Engineer: The target is Conserved domain protein, with this sequence: MTNRATCRIIETLGSPTTDAAIGCLIGLGHHELADKLAAAEYDRDFWQRSLDKLPRNSELAGADDNDNADPFWAFKYKDVAAGDLAFSNLTAAQKEVNRLSAEVEEIRQQMILQLPLGTYEDHLGL

The starting binder is this minibinder: MSEKKEKEVVEELKELIQDPSAKRLAIDFLVEAEGKSPEEVEEIVEKVENGEELDLSEEDYYALDMAVDYLKYKLKKEERARQ

The predicted pose of the binder on its target:
């Protein structure tokens, strides 16, 4: 693999949750990481959409001037039992995306270290 | 949620649960999402399957809508795993 091709992969892996980054991971032989990251992103996106569909609690939202200190306005989904489920799963999925993205960053840094000094910087025009 | 949207959710769920595996997944999801007993959820799901009249709260209909989306999400995940 040429240094130019390596630099393009390193740059692509800088945005690890993209389809291009997933493809790069597969091409590098990191199939398990790629599969896990794609699944975690899909889970996160699903649970985020699920939360976005839930009704807003207009009674709590309508107390805005008093509720800058009111803890209930921060839980706009509390009146829908499904909101706690979706929020818990979203939190877990985002945590997994973050963990896996850190693994991608490790790979990315090792690839930079394998290039001749200054090569990646020259690629970025620095 | 509007009565029109409620009818759409019920009809879509009815179609999806024609597959017995999807029906079981919907029941399992709704037990967690509703905070109801499995027996109560099974009764709701069977009424949906049979087209029976439902006496449900607005919160119940939001949970059913989430179940529809959850089934589609699981189907999509299964499809991707086979590629």
């Amino acid at each position: 693999m040429t240094n130019r091709a390596t630099c393009r992969i390193i740059e692509t892996l800088g945005s690890p949750t993209t389809d291009a980054a997933i493809g790069c991971l597969i091409g590098l032989g990191h199939h398990e990481l790629a599969d896990k990251l794609a699944a975690a992103e899909y889970d996160r996106d699903f649970w985020q959409r699920s939360l976005d569909k839930l009704p807003r609690n207009s009674e709590l939202a309508g107390a805005d001037d008093n509720d800058n200190a009111d803890p209930f306005w921060a839980f706009k989904y509390k009146d829908v039992a499904a909101g706690d489920l979706a929020f818990s799963n979203l939190t877990a999925a985002q945590k997994e995306v973050n963990r896996l993205s850190a693994e991608v960053e490790e790979i990315r840094q090792q690839m930079i270290l394998q290039l001749p000094l200054g090569t990646y910087e020259d690629h970025l025009g620095l | 949620m509007s009565e029109k949207k409620e009818k759409e959710v019920v009809e879509e769920l009815k179609e999806l649960i024609q597959d017995p595996s999807a029906k079981r997944l919907a029941i399992d999801f709704l037990v967690e999402a509703e905070g109801k007993s499995p027996e109560e959820v099974e009764e709701i799901v069977e009424k949906v399957e049979n087209g029976e009249e439902l006496d449900l709260s607005e919160e119940d209909y939001y949970a059913l809508d989430m179940a529809v989306d959850y089934l589609k999400y699981k189907l999509k995940k299964e499809e991707r795993a086979r590629q």

Analyst: Every structure and outcome here is computed from models of the binding interface, not measured.

Engineer: The first trial makes E32L, E34I, Y73D and K76M in the binder. What happens?

Analyst: It is predicted to bind far worse than the parent sequence, the best design so far. In the parent, binder Tyr73 on helix 4 lies against target Tyr42, Asp43 and Phe46 and hydrogen-bonds to Asp43. Aspartate removes the ring and could repel that acidic partner. The variant has no reliable placement, though, and the other substitutions may share the blame.

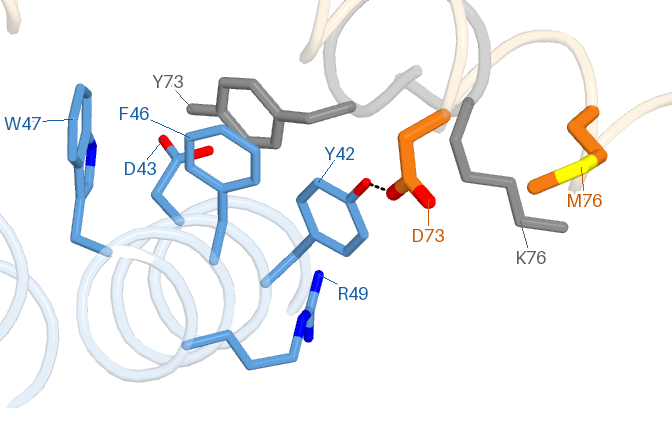
Y73D and K76M near target Tyr42, Asp43 and Phe46, with old side chains in gray, new ones in orange and target residues in blue. Throughout, dashed lines are the polar contacts of just the one model drawn; the text counts only contacts that most of the models share.

Engineer: What about E34G, K72M and K76L?

Analyst: This variant underperforms badly in silico, and its position on the target is uncertain. Binder Lys76 originally rests against target Tyr42, which binder Lys72 only grazes. Replacing both lysines removes positive charge from helix 4, while glycine may loosen helix 2. Either could contribute.

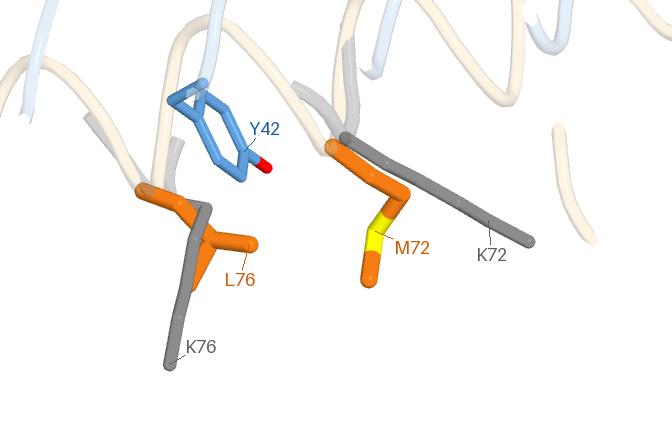
K76L and K72M beside target Tyr42.

Engineer: And D69G, Y73L and K76F together?

Analyst: Predicted binding is much worse, with no dependable pose. Binder Asp69 forms a salt bridge with target Lys53 in the parent. Glycine cannot make that bridge and tends to destabilize helices, but the simultaneous loss of binder Tyr73 and Lys76 prevents singling it out.

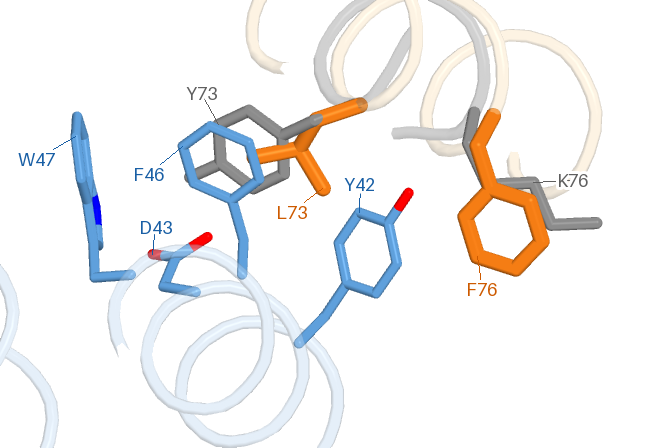
Y73L and K76F near target Tyr42, Asp43 and Phe46, with the variant laid onto the parent's pose.

Engineer: How do Y62I, M66H, Y73L and K77W fare?

Analyst: They underperform by a wide margin in silico. In the parent, binder Tyr62 meets target Pro55, binder Met66 meets target Leu54 and Ala82, and binder Lys77 forms a salt bridge with target Asp43. Histidine may be too polar for its neighbors, and tryptophan lacks the charge for the bridge. The model cannot settle on a pose.

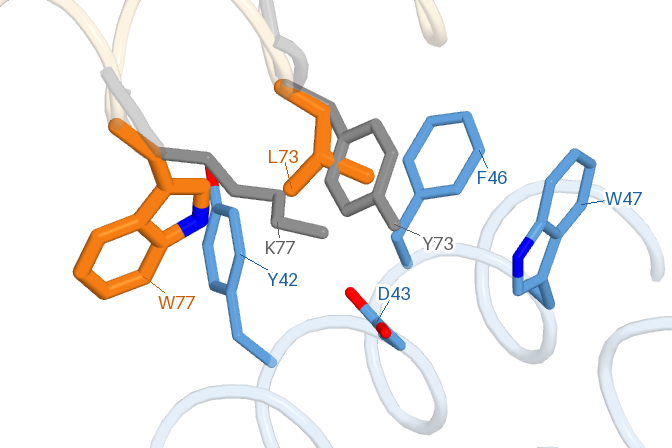
Y73L and K77W near target Tyr42, Asp43 and Phe46, with the variant overlaid on the parent's pose.

Engineer: What does E32H do by itself?

Analyst: It is predicted to bind far worse. Binder Glu32, on helix 2, lies against target Leu85, presumably through the nonpolar part of its side chain. A rigid histidine ring may fit poorly there, although no trustworthy pose is available to show it.

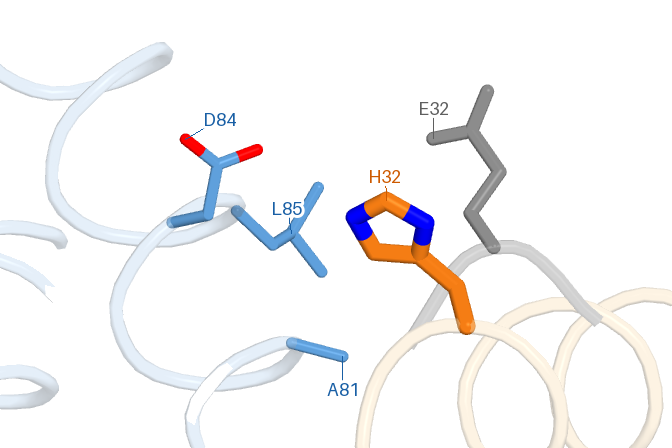
E32H beside target Ala81, Asp84 and Leu85.

Engineer: And Y73L by itself?

Analyst: That also underperforms severely in silico, leaving the binder without a clear placement. Leucine is hydrophobic, but it has neither the broad ring that lies against target Tyr42 and Phe46 nor a hydroxyl for target Asp43. This substitution alone is enough for a large loss, so the earlier trials containing it say little about their other changes.

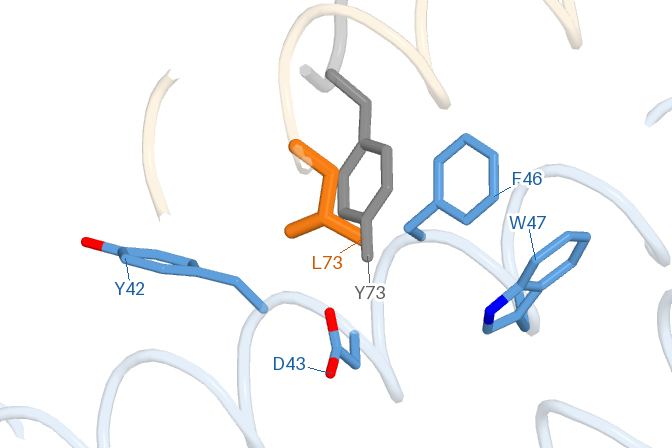
Y73L among target Tyr42, Asp43, Phe46 and Trp47.

Engineer: The next trial combines D65W, Y70W, Y73V and K77N. What is the result?

Analyst: Much worse predicted binding, and an unresolved pose. The variant gives up the salt bridges from binder Asp65 to target Lys53 and from binder Lys77 to target Asp43. It also enlarges binder Tyr70, which sits against target Phe46 and Trp47, and shrinks binder Tyr73. Their separate costs are unknown.

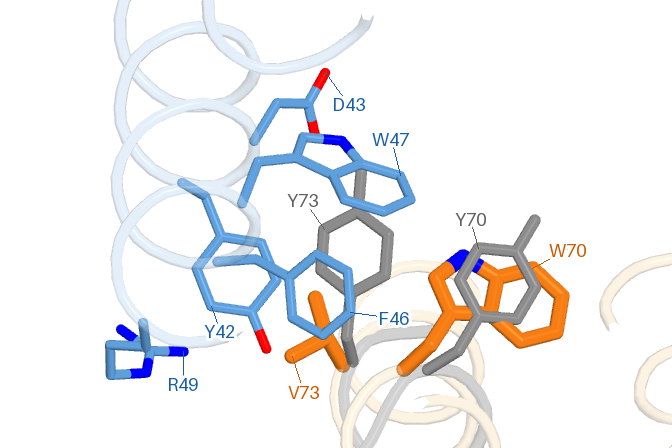
Y73V and Y70W near target Tyr42, Phe46 and Trp47, with the variant placed on the parent's pose.

Engineer: What happens with E59I?

Analyst: It underperforms in silico, though less severely. Binder Glu59 on helix 4 only brushes target Asp79, and the variant cannot be placed reliably. So faint a contact does not explain the loss. A branched, greasy side chain may simply suit this edge of the site poorly.

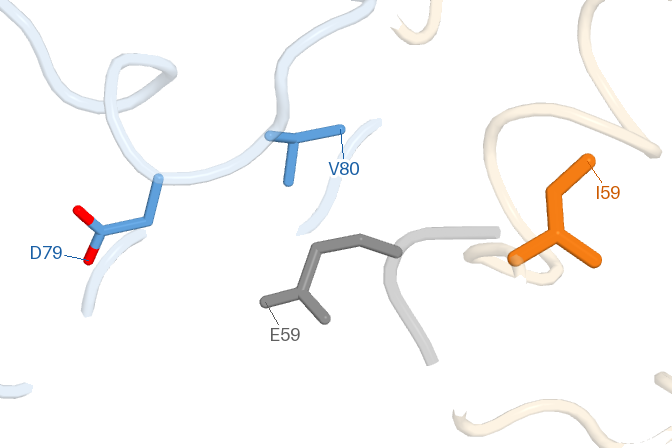
E59I near target Asp79 and Val80, with the variant laid onto the parent's pose.

Engineer: How about E32D, E34Y, Y73F and K76M?

Analyst: The combination is predicted to bind far worse, with no convincing pose. Phenylalanine keeps the ring at binder position 73 but cannot hydrogen-bond to target Asp43. Aspartate at binder position 32 keeps the charge but has less reach toward target Leu85. The hydroxyl may matter, but this trial does not isolate it.

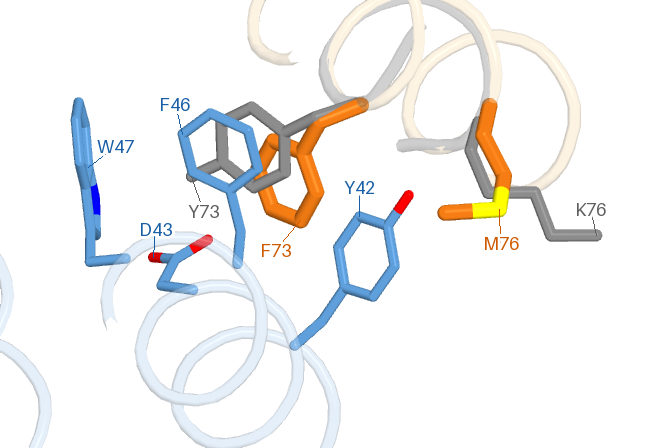
Y73F and K76M near target Tyr42, Asp43 and Phe46, with the variant overlaid on the parent's pose.

Engineer: And E32T alone?

Analyst: In silico it underperforms heavily, and its placement is unclear. Threonine is short and branches near the backbone, which is unfavorable in a helix. Taken with histidine, this suggests that a long, unbranched side chain suits the contact with target Leu85.

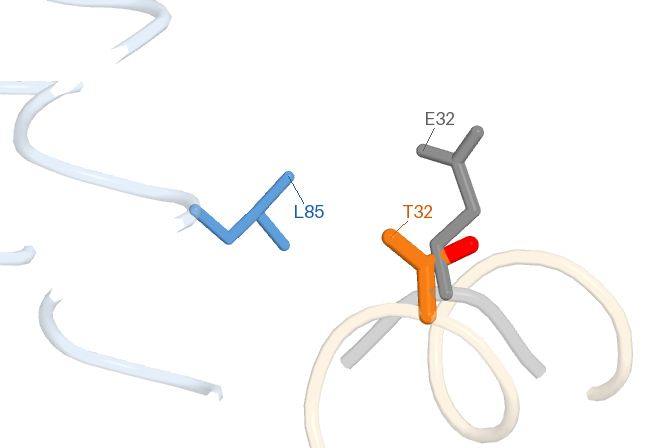
E32T beside target Leu85.

Engineer: What comes of E32G, A33V, K76E and R80H?

Analyst: They are predicted to bind worse, again without a reliable pose. Glycine removes the side chain that meets target Leu85. Valine adds bulk where binder Ala33 skims target Ala81, Ala82 and Leu85, and the other substitutions alter binder residues beside target Tyr42. The contacts do not explain why this costs less than E32T alone.

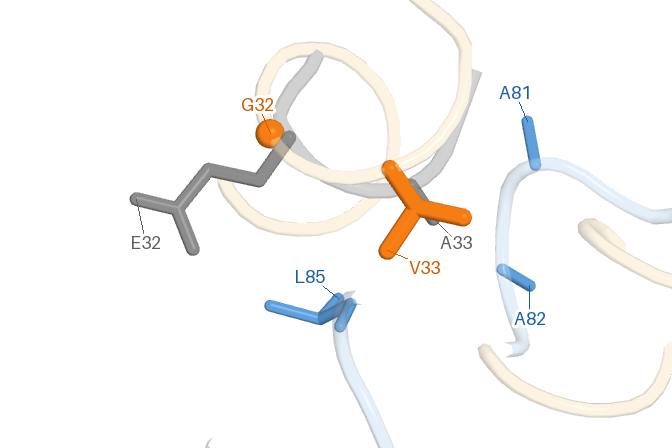
A33V and E32G near target Ala81, Ala82 and Leu85, with the variant placed on the parent's pose.

Engineer: What about Y62F, D69S, Y73W and R80E?

Analyst: The variant is about level with the parent in silico, so it is not carried forward. It adopts a different pose. Binder Trp73 now lies against target Ile22, Ile26 and Ala38 and hydrogen-bonds to target Asp35. Binder Phe62 meets target Met1 and Ile9, Ser69 meets target Ile26, and Glu80 has no lasting contact. None of this shows that tryptophan suits the original site.

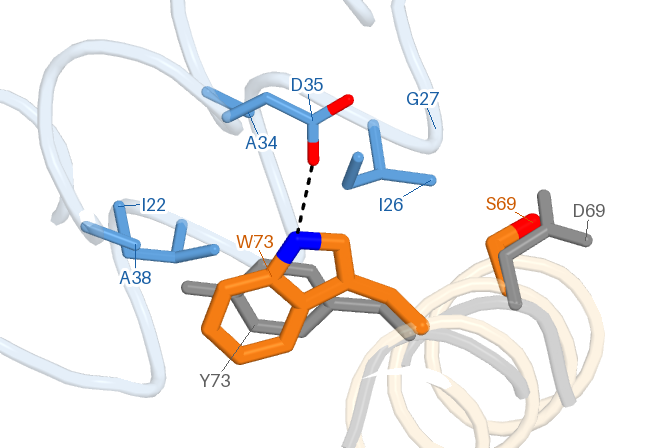
Y73W and D69S near target Ile22, Ile26, Asp35 and Ala38, with the old binder laid onto the new pose.

Engineer: How do D65Q, Y70L, Y73V and K76V do?

Analyst: Predicted binding is far worse, and no pose is dependable. Glutamine lacks the charge to pair with target Lys53. Binder Tyr70 and Tyr73 give way to smaller side chains that probably cover target Tyr42, Phe46 and Trp47 less well.

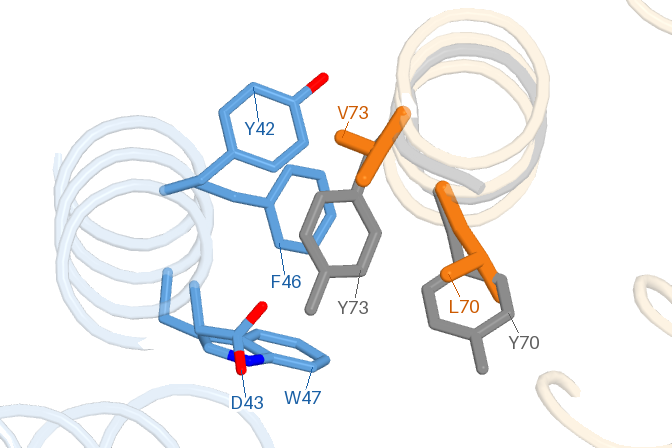
Y73V and Y70L near target Tyr42, Phe46 and Trp47, with the variant overlaid on the parent's pose.

Engineer: And E34M, S57T and E59G?

Analyst: This variant far outperforms the parent in silico and becomes the new parent sequence. Binder Met34 grazes target Ala81 just as glutamate does, loop position 57 stays out of contact, and Gly59 loses the faint contact with target Asp79. These contacts do not explain the gain. Removing negative charge near target Asp79 might help, but E59I removes it too and underperforms, so charge at that position cannot be the whole story.

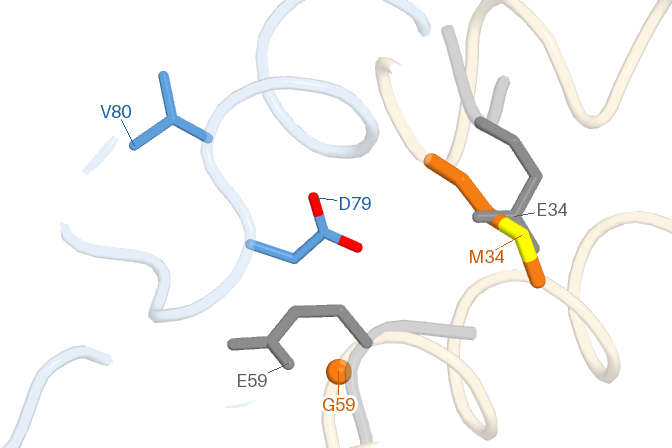
E34M and E59G with target Asp79 and Val80.

Engineer: On that parent, what do K7R, E32Q, L56I and L75R do?

Analyst: They are predicted to bind better, and all are carried forward. Binder Gln32 keeps the contact with target Leu85, preserving glutamate's length and shape without its charge. That fits the idea of a long, unbranched side chain there. The other positions make no lasting target contact before or after, and no single substitution can take the credit.

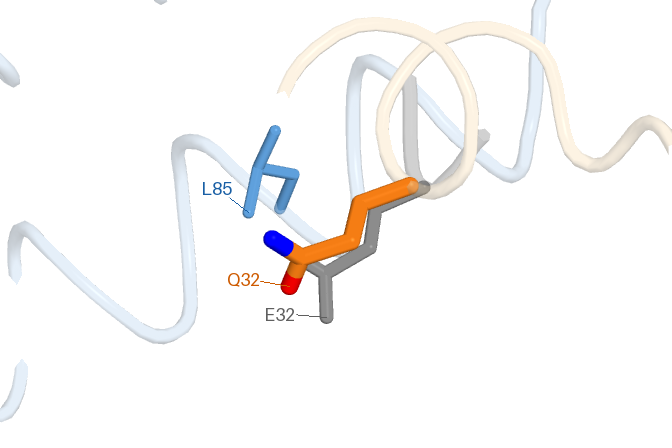
E32Q beside target Leu85.

Engineer: What is the effect of G35P?

Analyst: Predicted binding is essentially unchanged, so the parent sequence stays. In this binder loop, Gly35 only skims target Ala81, whereas proline rests against target Asp79. Binder Ala33 also gains contact with target Ala82, and binder Met66 with target Ala86. Strain from the rigid proline might offset these additions.

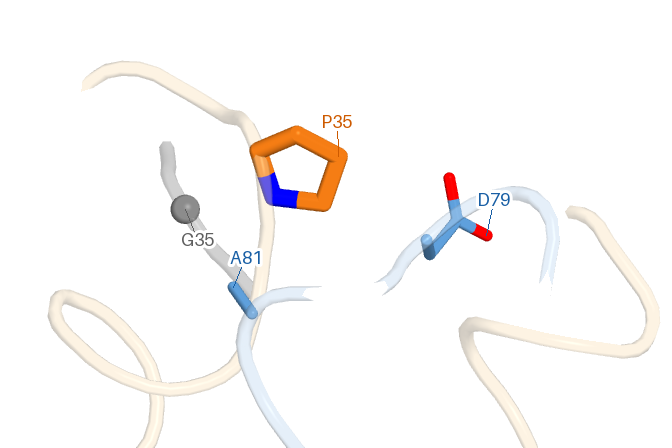
G35P near target Asp79 and Ala81.

Engineer: And D60E?

Analyst: It outperforms the parent in silico and is kept. Binder Asp60 on helix 4 makes no lasting target contact, while the longer glutamate just reaches target Val80. Binder Ala33 also settles against target Ala82, but it does so with G35P too, without benefit. The extra reach, or glutamate's greater preference for helices, may account for the gain.

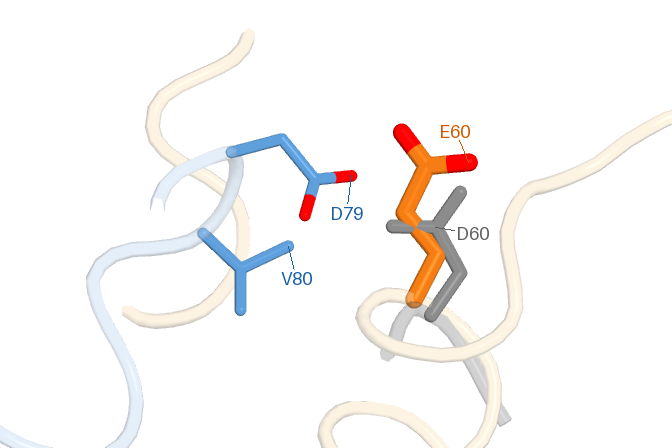
D60E near target Asp79 and Val80.

Engineer: Which design is best overall?

Analyst: The one carrying K7R, E32Q, E34M, L56I, S57T, E59G, D60E and L75R. It is predicted to bind far better than the start, and its interface is modelled with confidence.

Its sequence is: MSEKKEREVVEELKELIQDPSAKRLAIDFLVQAMGKSPEEVEEIVEKVENGEELDITEGEYYALDMAVDYLKYKRKKEERARQ

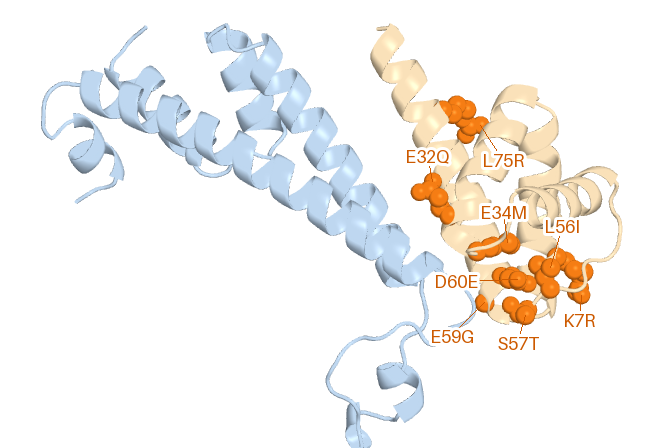
The whole final complex, with the target in pale blue, the binder in pale orange and side chains that differ from the start as orange spheres.

Engineer: What does this target want from a binder?

Analyst: The predictions favor an aromatic face on binder helix 4. Tyr73 lies against target Tyr42 and Phe46 and hydrogen-bonds to Asp43, while binder Tyr70 covers target Phe46 and Trp47. Binder Tyr62 and Met66 fill the nonpolar patch around target Leu54, and binder Glu58 hydrogen-bonds to target Tyr77. Complementary charges flank the aromatic face: binder Asp65 and Asp69 pair with target Lys53, and binder Lys77 with target Asp43. The long binder side chains Lys76 and Arg80 rest against target Tyr42.

On binder helix 2, Phe29 meets target Trp47 and Leu85, and a long, unbranched residue such as Gln32 suits Leu85. The small binder Ala33 sits close enough for backbone hydrogen bonding with target Ala81 and Ala82.

The predictions most clearly disfavor leucine at binder position 73, histidine or threonine at 32, and isoleucine at 59. Evidence for the other positions comes from modelled contacts or combined substitutions and is less certain. The predicted gains come from keeping helix 4's main contacts intact and adjusting the residues around them.